# An antibody Fv against a MoaD/ThiS family protein

The starting design was an antibody Fv that lay across a strand, a helix and the adjoining loops of a MoaD/ThiS family protein from a Solirubrobacterales bacterium. Every structure and outcome here came from computational prediction rather than measurement.

Target sequence: MEVRIRLGSGIARFAKAPMLRLELPAGATVDDVYERLAAGHPELAPALRSALPVLRGVHVERGRQLAHGDEVALLAPVAGG

Starting design: VH: QVQLQQSGAELVKPGASVKLSCKASGYTFTDYEINWVRQRPEQGLEWIGWIDSEFGYTQYNEKFKGKATLTTDTSSSTAYMQLSRLTSEDSAVYFCARDLDQPYLDYWGQGTLVTVSA VL: DIVMTQSPATLSVTPGDRVSLSCRASQSVKKYLHWYQQKSHESPRLLIKYANELASGIPSRFSGSGSGSDFTLSINSVEPEDVGVYYCQNYRLGTATFGAGTKLELK

Computed backbone of the complex, before any changes:
């Protein structure tokens, strides 16, 4: 299945683009997104430690199962930033 | 019509270096990573490492650190692998293959034979 | 380090046979297990991705199953052009590991 990853501005400044695509196995979760990004984009790994996952405007747990066509936003925490 | 066209066979002496090329066509080069894989005679596949085509970030198999150096030239859509301090153990076919942010290799080059002759 | 163990090392078959090739990981790789076919003097070709998803252009006689640490590639009815070596591969956490391969040959 294909999902899109939108990087919030606090994270996107470390990436080549604010939007990424990932192909994931069926039944994959938000946790798989973090794993794939940390492994393939080591420049993002520190920011990913504190990134908050948002699906359709709602903060979700990393165990949340994803579906084809989902867009996951990864946002930097607003505190002290 | 994705293609990865690799450079021709190399015959080199022990201790030398060689630089292999992998020219990509039929897709947006900077959207994909290029992996390198070794196959020694009558043996299986060994993953060497990958390189991000746009930013040049790399990950290496520990076995090949110091042996292989991966680079790209985005203007020519070409990935390179330099192999240094060659020995007879480095005689093999070397493949390039692409992935989209991991985790599988969907298209492969034709391979480049490297022969290290003492 | 993850070790990928393939069995058998060689499988001799007759066209029309149903065959199964085994791949075992030393620890869980979830569904990040892929299969490749390499015919004599050719590059490897992706057959199966994510344990059980057929790659583009691959005949439906090929199928994959398993998750975690035990995986199977099946060929429902072997054809002469299926002769070659089949590799399983884990590619997870930014690193890849291939199994030693299973050689499929005709009797």
């Amino acid at each position: 299945m294909e999902v899109r990853i939108r990087l919030g501005s606090g994270i996107a400044r470390f990436a080549k683009a604010p939007m990424l695509r990932l192909e994931l196995p069926a039944g994959a979760t938000v946790d798989d997104v973090y794993e794939r990004l940390a492994a393939g984009h080591p420049e993002l790994a520190p920011a990913l430690r504190s990134a908050l996952p948002v699906l359709r405007g709602v903060h979700v747990e990393r165990g949340r199962q994803l579906a084809h066509g989902d867009e996951v936003a990864l946002l930097a925490p607003v505190a002290g930033g | 019509q994705v293609q990865l066209q690799q450079s021709g066979a190399e015959l080199v002496k022990p201790g030398a270096s060689v630089k292999l090329s992998c020219k990509a066509s039929g897709y947006t080069f900077t959207d994909y990573e290029i992996n390198w894989v070794r196959q020694r005679p009558e043996q299986g596949l060994e993953w060497i490492g990958w390189i991000d085509s746009e930013f040049g970030y790399t990950q290496y198999n520990e076995k090949f650190k110091g042996k292989a150096t991966l680079t790209t030239d985005t203007s020519s859509s070409t990935a390179y692998m330099q192999l240094s301090r060659l020995t007879s153990e480095d005689s093999a076919v070397y493949f390039c293959a692409r992935d989209l942010d991991q985790p599988y290799l969907d298209y492969w080059g034709q391979g480049t034979l490297v022969t290290v002759s003492a | 380090d993850i070790v990928m163990t393939q069995s058998p090392a060689t499988l001799s078959v007759t066209p029309g046979d149903r065959v199964s090739l085994s791949c075992r990981a030393s620890q869980s790789v979830k569904k990040y297990l892929h299969w490749y076919q390499q015919k004599s003097h050719e590059s490897p070709r992706l057959l199966i991705k994510y344990a059980n998803e057929l790659a583009s252009g691959i005949p439906s006689r090929f199928s994959g199953s398993g998750s975690g640490s035990d995986f199977t590639l099946s060929i429902n009815s072997v054809e002469p052009e299926d002769v070659g070596v089949y590799y399983c591969q884990n590619y997870r956490l930014g690193t890849a590991t291939f199994g030693a391969g299973t050689k499929l040959e005709l009797k």

HC and LC mark the binder's heavy and light chains, each numbered sequentially rather than by an antibody convention. LC Tyr32 and Tyr50 gathered around target Pro25, while LC Lys30, Lys49 and Arg92 paired with acidic side chains. HC Asp101 reached target Leu22, Arg36 and His41, and the second HC binding loop met target Lys16.

## Trial 1: HC proline 103 to tryptophan, tyrosine 104 to asparagine; LC lysine 49 to tyrosine, glycine 94 to tyrosine

With these mutations, the binder was predicted to bind far less tightly than the starting design, which remained the incumbent. HC Tyr104 and LC Lys49 had held target Glu23, and HC Pro103 had rested on target Arg36. The variant could not be placed reliably, leaving the cause unresolved.

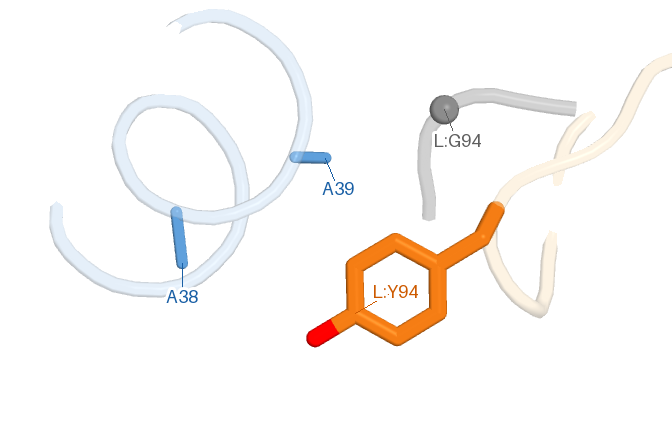
LC glycine 94 to tyrosine near target Ala38 and Ala39, overlaid on the earlier pose, with the old side chain gray, the new orange and the target's residues blue. The close-ups each come from a single predicted structure, whose polar contacts are dashed; the text counts only contacts that most of the models share.

## Trial 2: HC phenylalanine 55 to tryptophan, tyrosine 57 to glutamate; LC tyrosine 32 to glutamate, tyrosine 50 to leucine

Here the mutations sharply lowered predicted binding, and no dependable pose emerged. Both LC rings around target Pro25 were removed, and LC Glu32 may have repelled target Asp32, formerly a hydrogen-bond partner. The HC mutations altered residues resting on target Lys16 and Glu43.

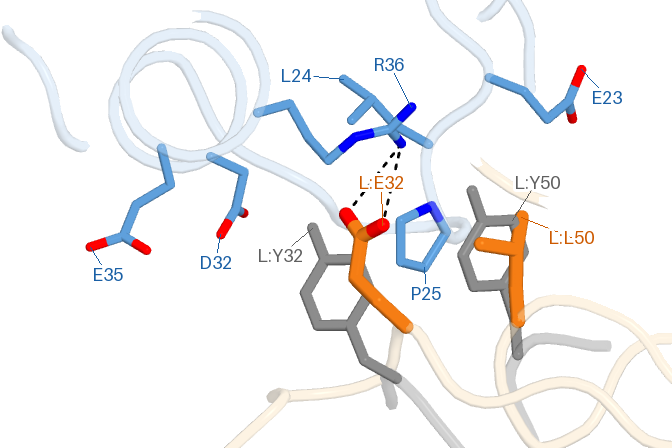
LC tyrosine 50 to leucine and tyrosine 32 to glutamate, with target Glu23, Pro25 and Asp32.

## Trial 3: HC glutamine 102 to methionine, tyrosine 104 to threonine

Probably, by the prediction, this pair left the binder holding the target far less tightly. HC Gln102 had only grazed the target helix, whereas HC Tyr104 had packed against and hydrogen-bonded to target Glu23. Their effects could not be separated, and the variant's placement was uncertain.

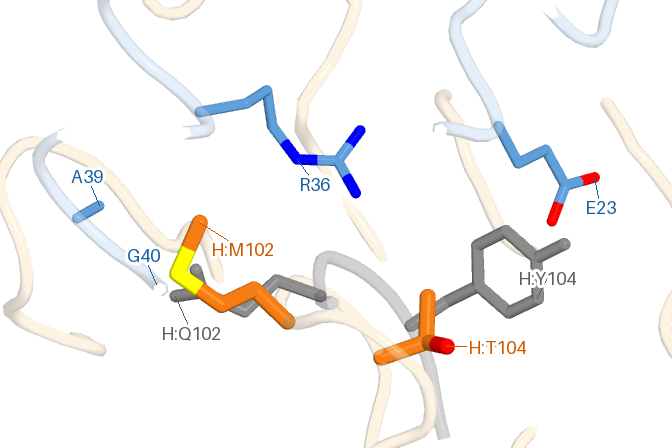
HC glutamine 102 to methionine and tyrosine 104 to threonine, with target Glu23, Arg36 and Ala39.

## Trial 4: LC tyrosine 32 to isoleucine, glycine 94 to valine

When these branched side chains were introduced, binding was expected to weaken greatly. Isoleucine lacked the ring that had met target Pro25 and the hydroxyl suited to target Asp32, while valine added bulk near target Ala39. Without a reliable pose, either explanation remained conjecture.

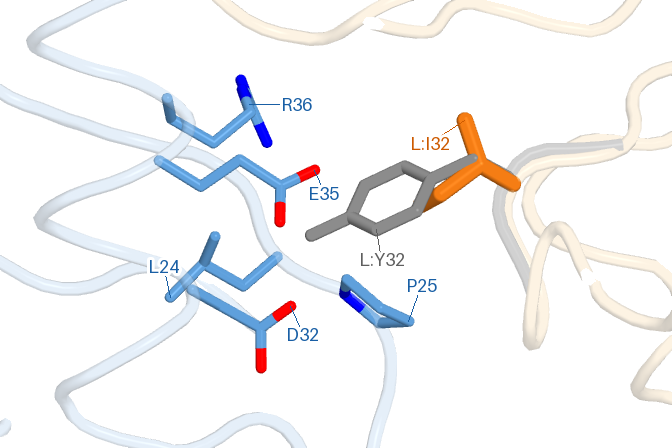
LC tyrosine 32 to isoleucine, overlaid on the earlier pose near target Pro25 and Asp32.

## Trial 5: HC glutamate 33 to asparagine, tyrosine 57 to histidine, leucine 100 to tyrosine; LC lysine 31 to arginine

This variant looked, in prediction, like a better binder than the incumbent. HC Tyr57 had simply leaned on target Glu43; histidine hydrogen-bonded to it and packed against target Pro42, a plausible source of the gain. HC Asn33 made no lasting contact, HC Tyr100 brushed target Arg21, and LC Arg31 preserved the packing on target Pro25. All four were carried forward.

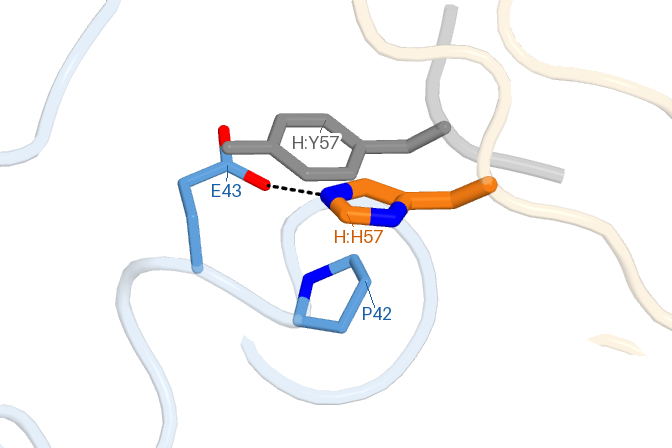
HC tyrosine 57 to histidine, with target Pro42 and Glu43.

## Trial 6: HC phenylalanine 55 to leucine, histidine 57 to methionine; LC tyrosine 50 to asparagine, arginine 92 to asparagine

For this set, the model expected binding to fall steeply and found no convincing pose. The mutations removed the LC ring spanning target Glu23 to Pro25, a salt-bridge partner of target Glu35, and both HC rings beside target Glu43. Any of these losses could have mattered.

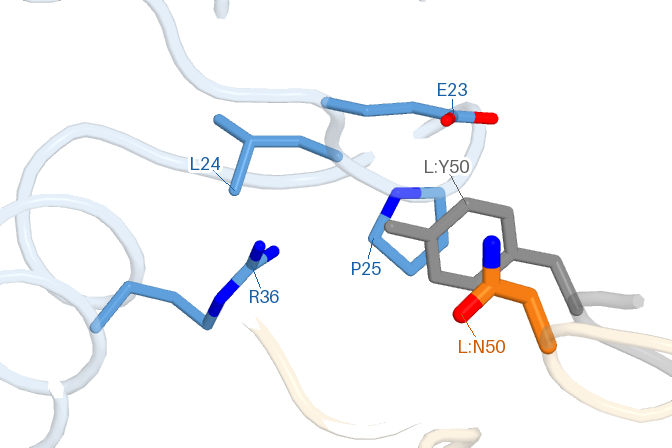
LC tyrosine 50 to asparagine, with target Glu23, Leu24 and Pro25.

## Trial 7: HC phenylalanine 55 to tyrosine; LC tyrosine 91 to aspartate

With this pair, the modelled binder appeared to bind about as tightly, and the incumbent stayed. LC Asp91 formed a salt bridge and a backbone hydrogen bond with target Arg36, where tyrosine had made no stable contact. Losses elsewhere perhaps offset this: HC Asp101 released that arginine, and HC Tyr55 kept target Lys16 but left Glu43.

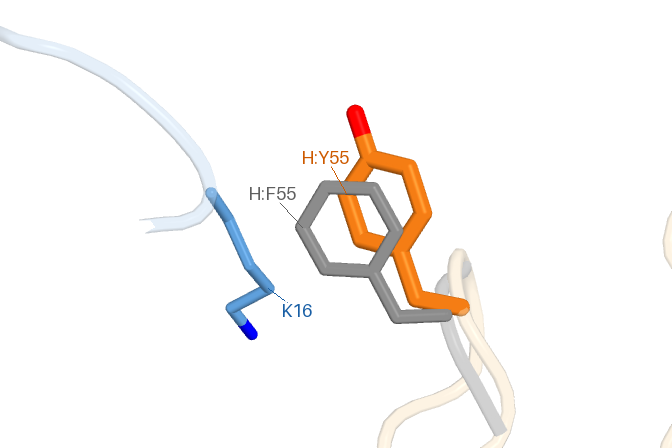
HC phenylalanine 55 to tyrosine beside target Lys16, with the old binder overlaid on the new pose.

## Trial 8: HC tyrosine 100 to asparagine; LC glycine 94 to arginine

Here the mutations lowered predicted binding. LC Arg94 gained packing against target Ala39 and Gly40, but LC Arg92 stopped packing on target Glu35, and HC Phe55 on target Glu43. HC Asn100 also lost the faint contact with target Arg21. The new packing apparently did not compensate.

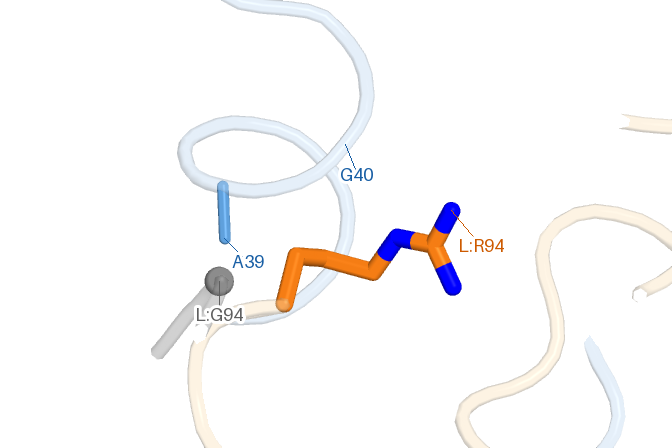
LC glycine 94 to arginine, with target Ala39 and Gly40.

## Trial 9: HC aspartate 52 to serine; LC glycine 94 to alanine

Probably, as modelled, these mutations left binding about as tight, and neither was kept. The alanine methyl settled against target Ala39, while the serine gave up a marginal contact with target Gly40. Both changes seemed peripheral.

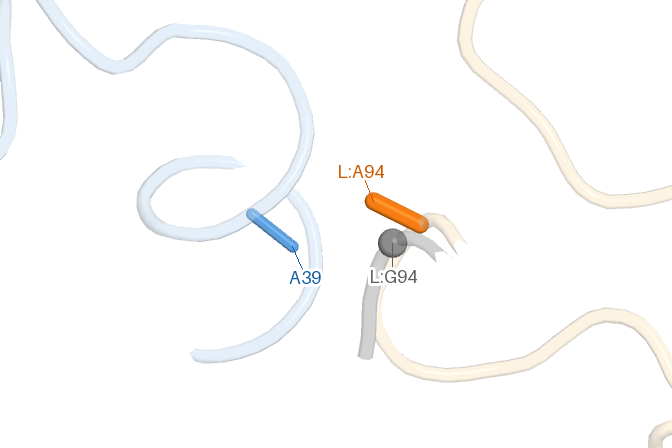
LC glycine 94 to alanine, with target Ala39.

## Trial 10: HC glutamine 102 to threonine; LC lysine 49 to arginine, tyrosine 50 to lysine

Once these mutations were introduced, binding was predicted to weaken greatly, with no trustworthy pose. In the incumbent, HC Gln102 hydrogen-bonded to the backbone of target Arg36, perhaps beyond threonine's reach. LC Arg49 preserved the charge facing target Glu23, but LC Lys50 offered no flat ring to cover the strand.

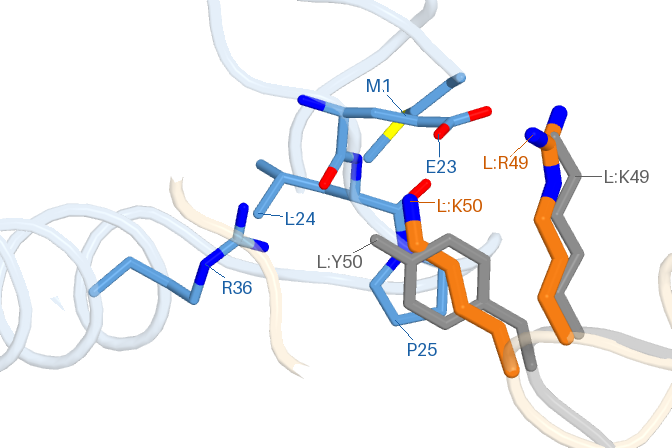
LC tyrosine 50 to lysine and lysine 49 to arginine, overlaid on the earlier pose near target Glu23 and Pro25.

## Trial 11: HC phenylalanine 55 to glutamate; LC lysine 30 to tyrosine, tyrosine 32 to tryptophan, glutamate 53 to phenylalanine

This variant looked far worse than the incumbent in predicted binding and could not be positioned with confidence. LC Tyr30 lacked the charge that had bridged target Asp32 and Glu35, and LC Trp32 may have fitted poorly against target Pro25. Removing a like charge near target Glu23 did not rescue the combination.

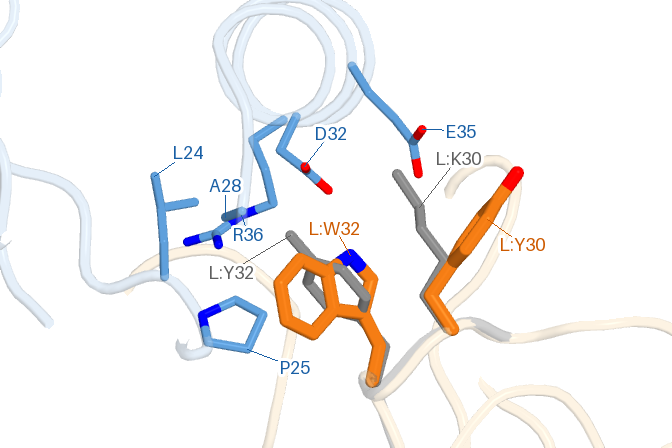
LC tyrosine 32 to tryptophan and lysine 30 to tyrosine, overlaid on the earlier pose near target Pro25, Asp32 and Glu35.

## Trial 12: HC tyrosine 100 to asparagine; LC lysine 30 to arginine

For this pair, the model expected binding to fall. LC Arg30 retained the salt bridges to target Asp32 and Glu35, while HC Asn100 again lost touch with target Arg21. Its presence in two weaker variants suggested that tyrosine mattered there, although so faint a contact hardly explained why.

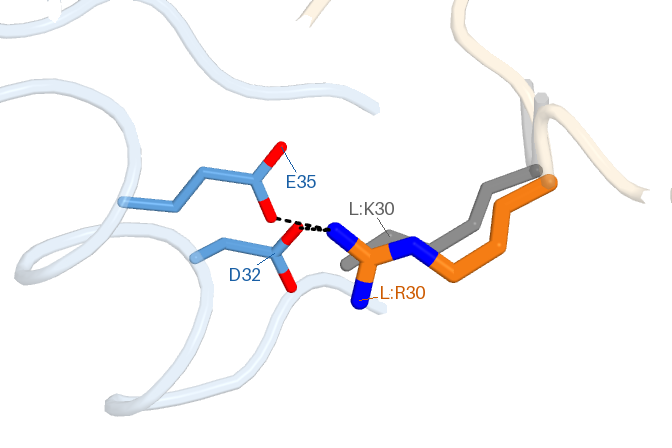
LC lysine 30 to arginine, with target Asp32 and Glu35.

## Trial 13: HC threonine 30 to isoleucine, aspartate 101 to tryptophan; LC arginine 31 to tyrosine, tyrosine 32 to glutamate

With these mutations, the binder was computed to bind far less tightly, and its pose was unresolved. Tryptophan may have crowded the site where HC Asp101 had hydrogen-bonded to target Arg36 and His41. Both LC mutations altered residues lying on target Pro25, and glutamate again risked repelling target Asp32.

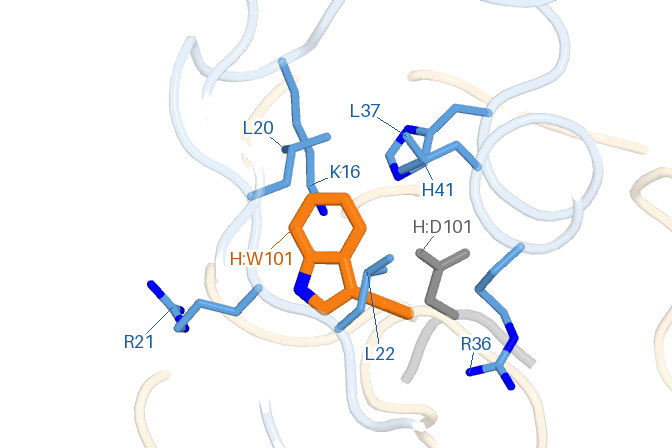
HC aspartate 101 to tryptophan, with target Leu22, Arg36 and His41.

## Trial 14: HC phenylalanine 55 to tyrosine, aspartate 101 to serine, tyrosine 104 to serine

Here the mutations greatly raised predicted binding, and all three entered the incumbent. The pose shifted. HC Ser101 left target Arg36 and His41 to pack against Leu22 and hydrogen-bond to the Glu23 backbone, while HC Ser104 only skimmed that glutamate. HC Tyr55 moved onto target Ala17 and Pro18, HC Asp31 and Asn33 gained hydrogen bonds to target Arg21, and HC Glu54 lost its salt bridge to target Lys16.

The smaller side chains may have let the heavy chain settle along the target strand, though no mutation was tested alone.

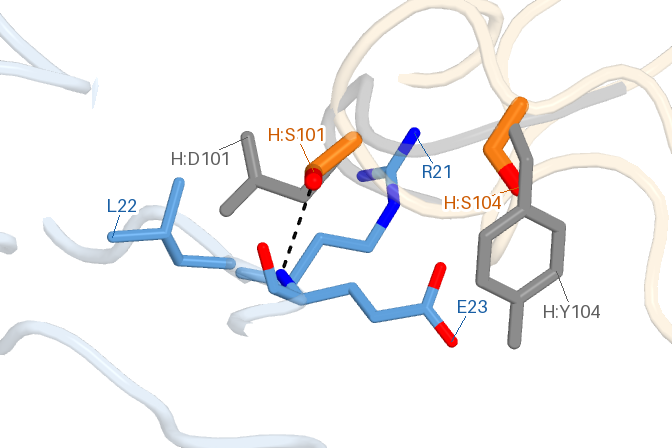
HC aspartate 101 to serine and tyrosine 104 to serine near target Arg21, Leu22 and Glu23, with the old binder overlaid on the new pose.

## Trial 15: HC serine 53 to proline; LC tyrosine 91 to aspartate

Probably, by the prediction, this pair left the binder holding the target more tightly, and both were kept. LC Asp91 retained tyrosine's backbone hydrogen bond to target Arg36 and added a salt bridge, although LC Tyr50 and Arg92 lost hydrogen bonds. HC position 53 made no persistent contact before or after. Since the same aspartate had accompanied no gain in trial 7, either the shifted pose suited it better or proline helped indirectly, perhaps by stiffening its loop.

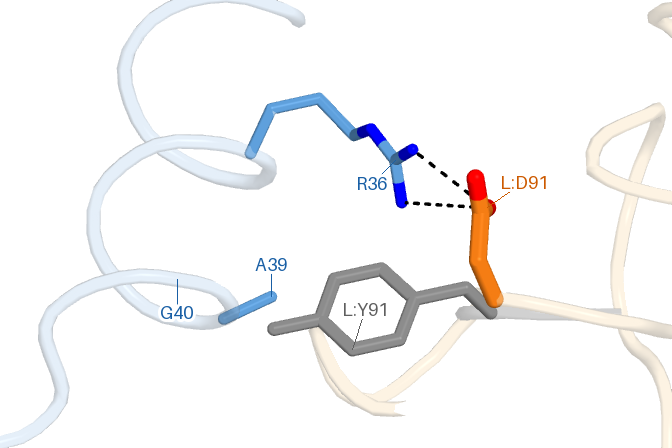
LC tyrosine 91 to aspartate, with target Arg36, Ala39 and Gly40.

## Trial 16: HC histidine 57 to tyrosine, tyrosine 100 to phenylalanine, serine 104 to proline; LC arginine 31 to lysine

When this set was introduced, binding was expected to weaken greatly. LC Lys31 lost arginine's packing on target Pro25 and its hydrogen bond to the Ala26 backbone. HC Tyr57 bonded to the target backbone at Ala17 instead of Ala15, while HC Phe100 and Pro104 kept their predecessors' contacts. Proline may have strained its loop, but the contacts only partly explained so large a drop.

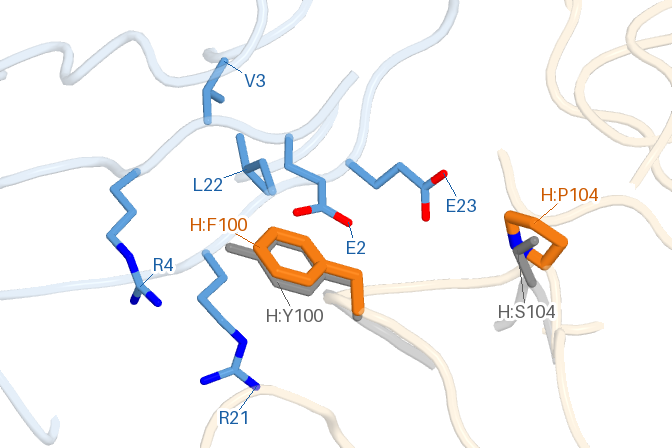
HC tyrosine 100 to phenylalanine and serine 104 to proline, with target Glu2, Arg21 and Glu23.

## What the target wanted from a binder

The best design was the incumbent from trial 15, which had a confidently modelled interface and was predicted to bind far better than the start.

Final design: VH: QVQLQQSGAELVKPGASVKLSCKASGYTFTDYNINWVRQRPEQGLEWIGWIDPEYGHTQYNEKFKGKATLTTDTSSSTAYMQLSRLTSEDSAVYFCARDYSQPSLDYWGQGTLVTVSA VL: DIVMTQSPATLSVTPGDRVSLSCRASQSVKRYLHWYQQKSHESPRLLIKYANELASGIPSRFSGSGSGSDFTLSINSVEPEDVGVYYCQNDRLGTATFGAGTKLELK

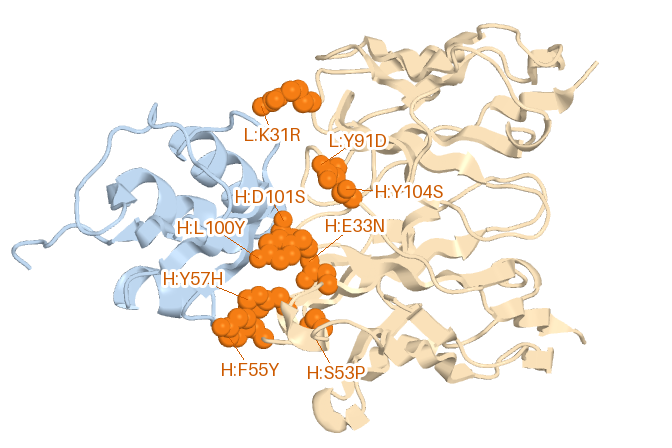
The final complex, with the target pale blue, the binder pale orange and side chains that differ from the start as orange spheres.

The predictions favored close coverage of the target strand from Arg21 to Glu23, with an aromatic ring at HC 100 and small serines at HC 101 and 104. Target Arg21 was met by polar HC Asn33 and acidic HC Asp52 and Glu54, while the rings of HC Tyr55 and His57 covered the neighboring loops. Around target Pro25, the preferred arrangement was LC Tyr32 and Tyr50 with LC Arg31 alongside. Complementary charges completed the site: basic LC 30 and 92 facing the target's Asp32 and Glu35 patch, basic LC 49 facing target Glu23, and acidic LC 91 facing target Arg36.

The predictions disfavored every combination that replaced LC Tyr32 or Tyr50, put asparagine at HC 100, or placed something larger than alanine at LC 94. Because mutations always came in groups, these were preferences among combinations, and some seemed to depend on the pose.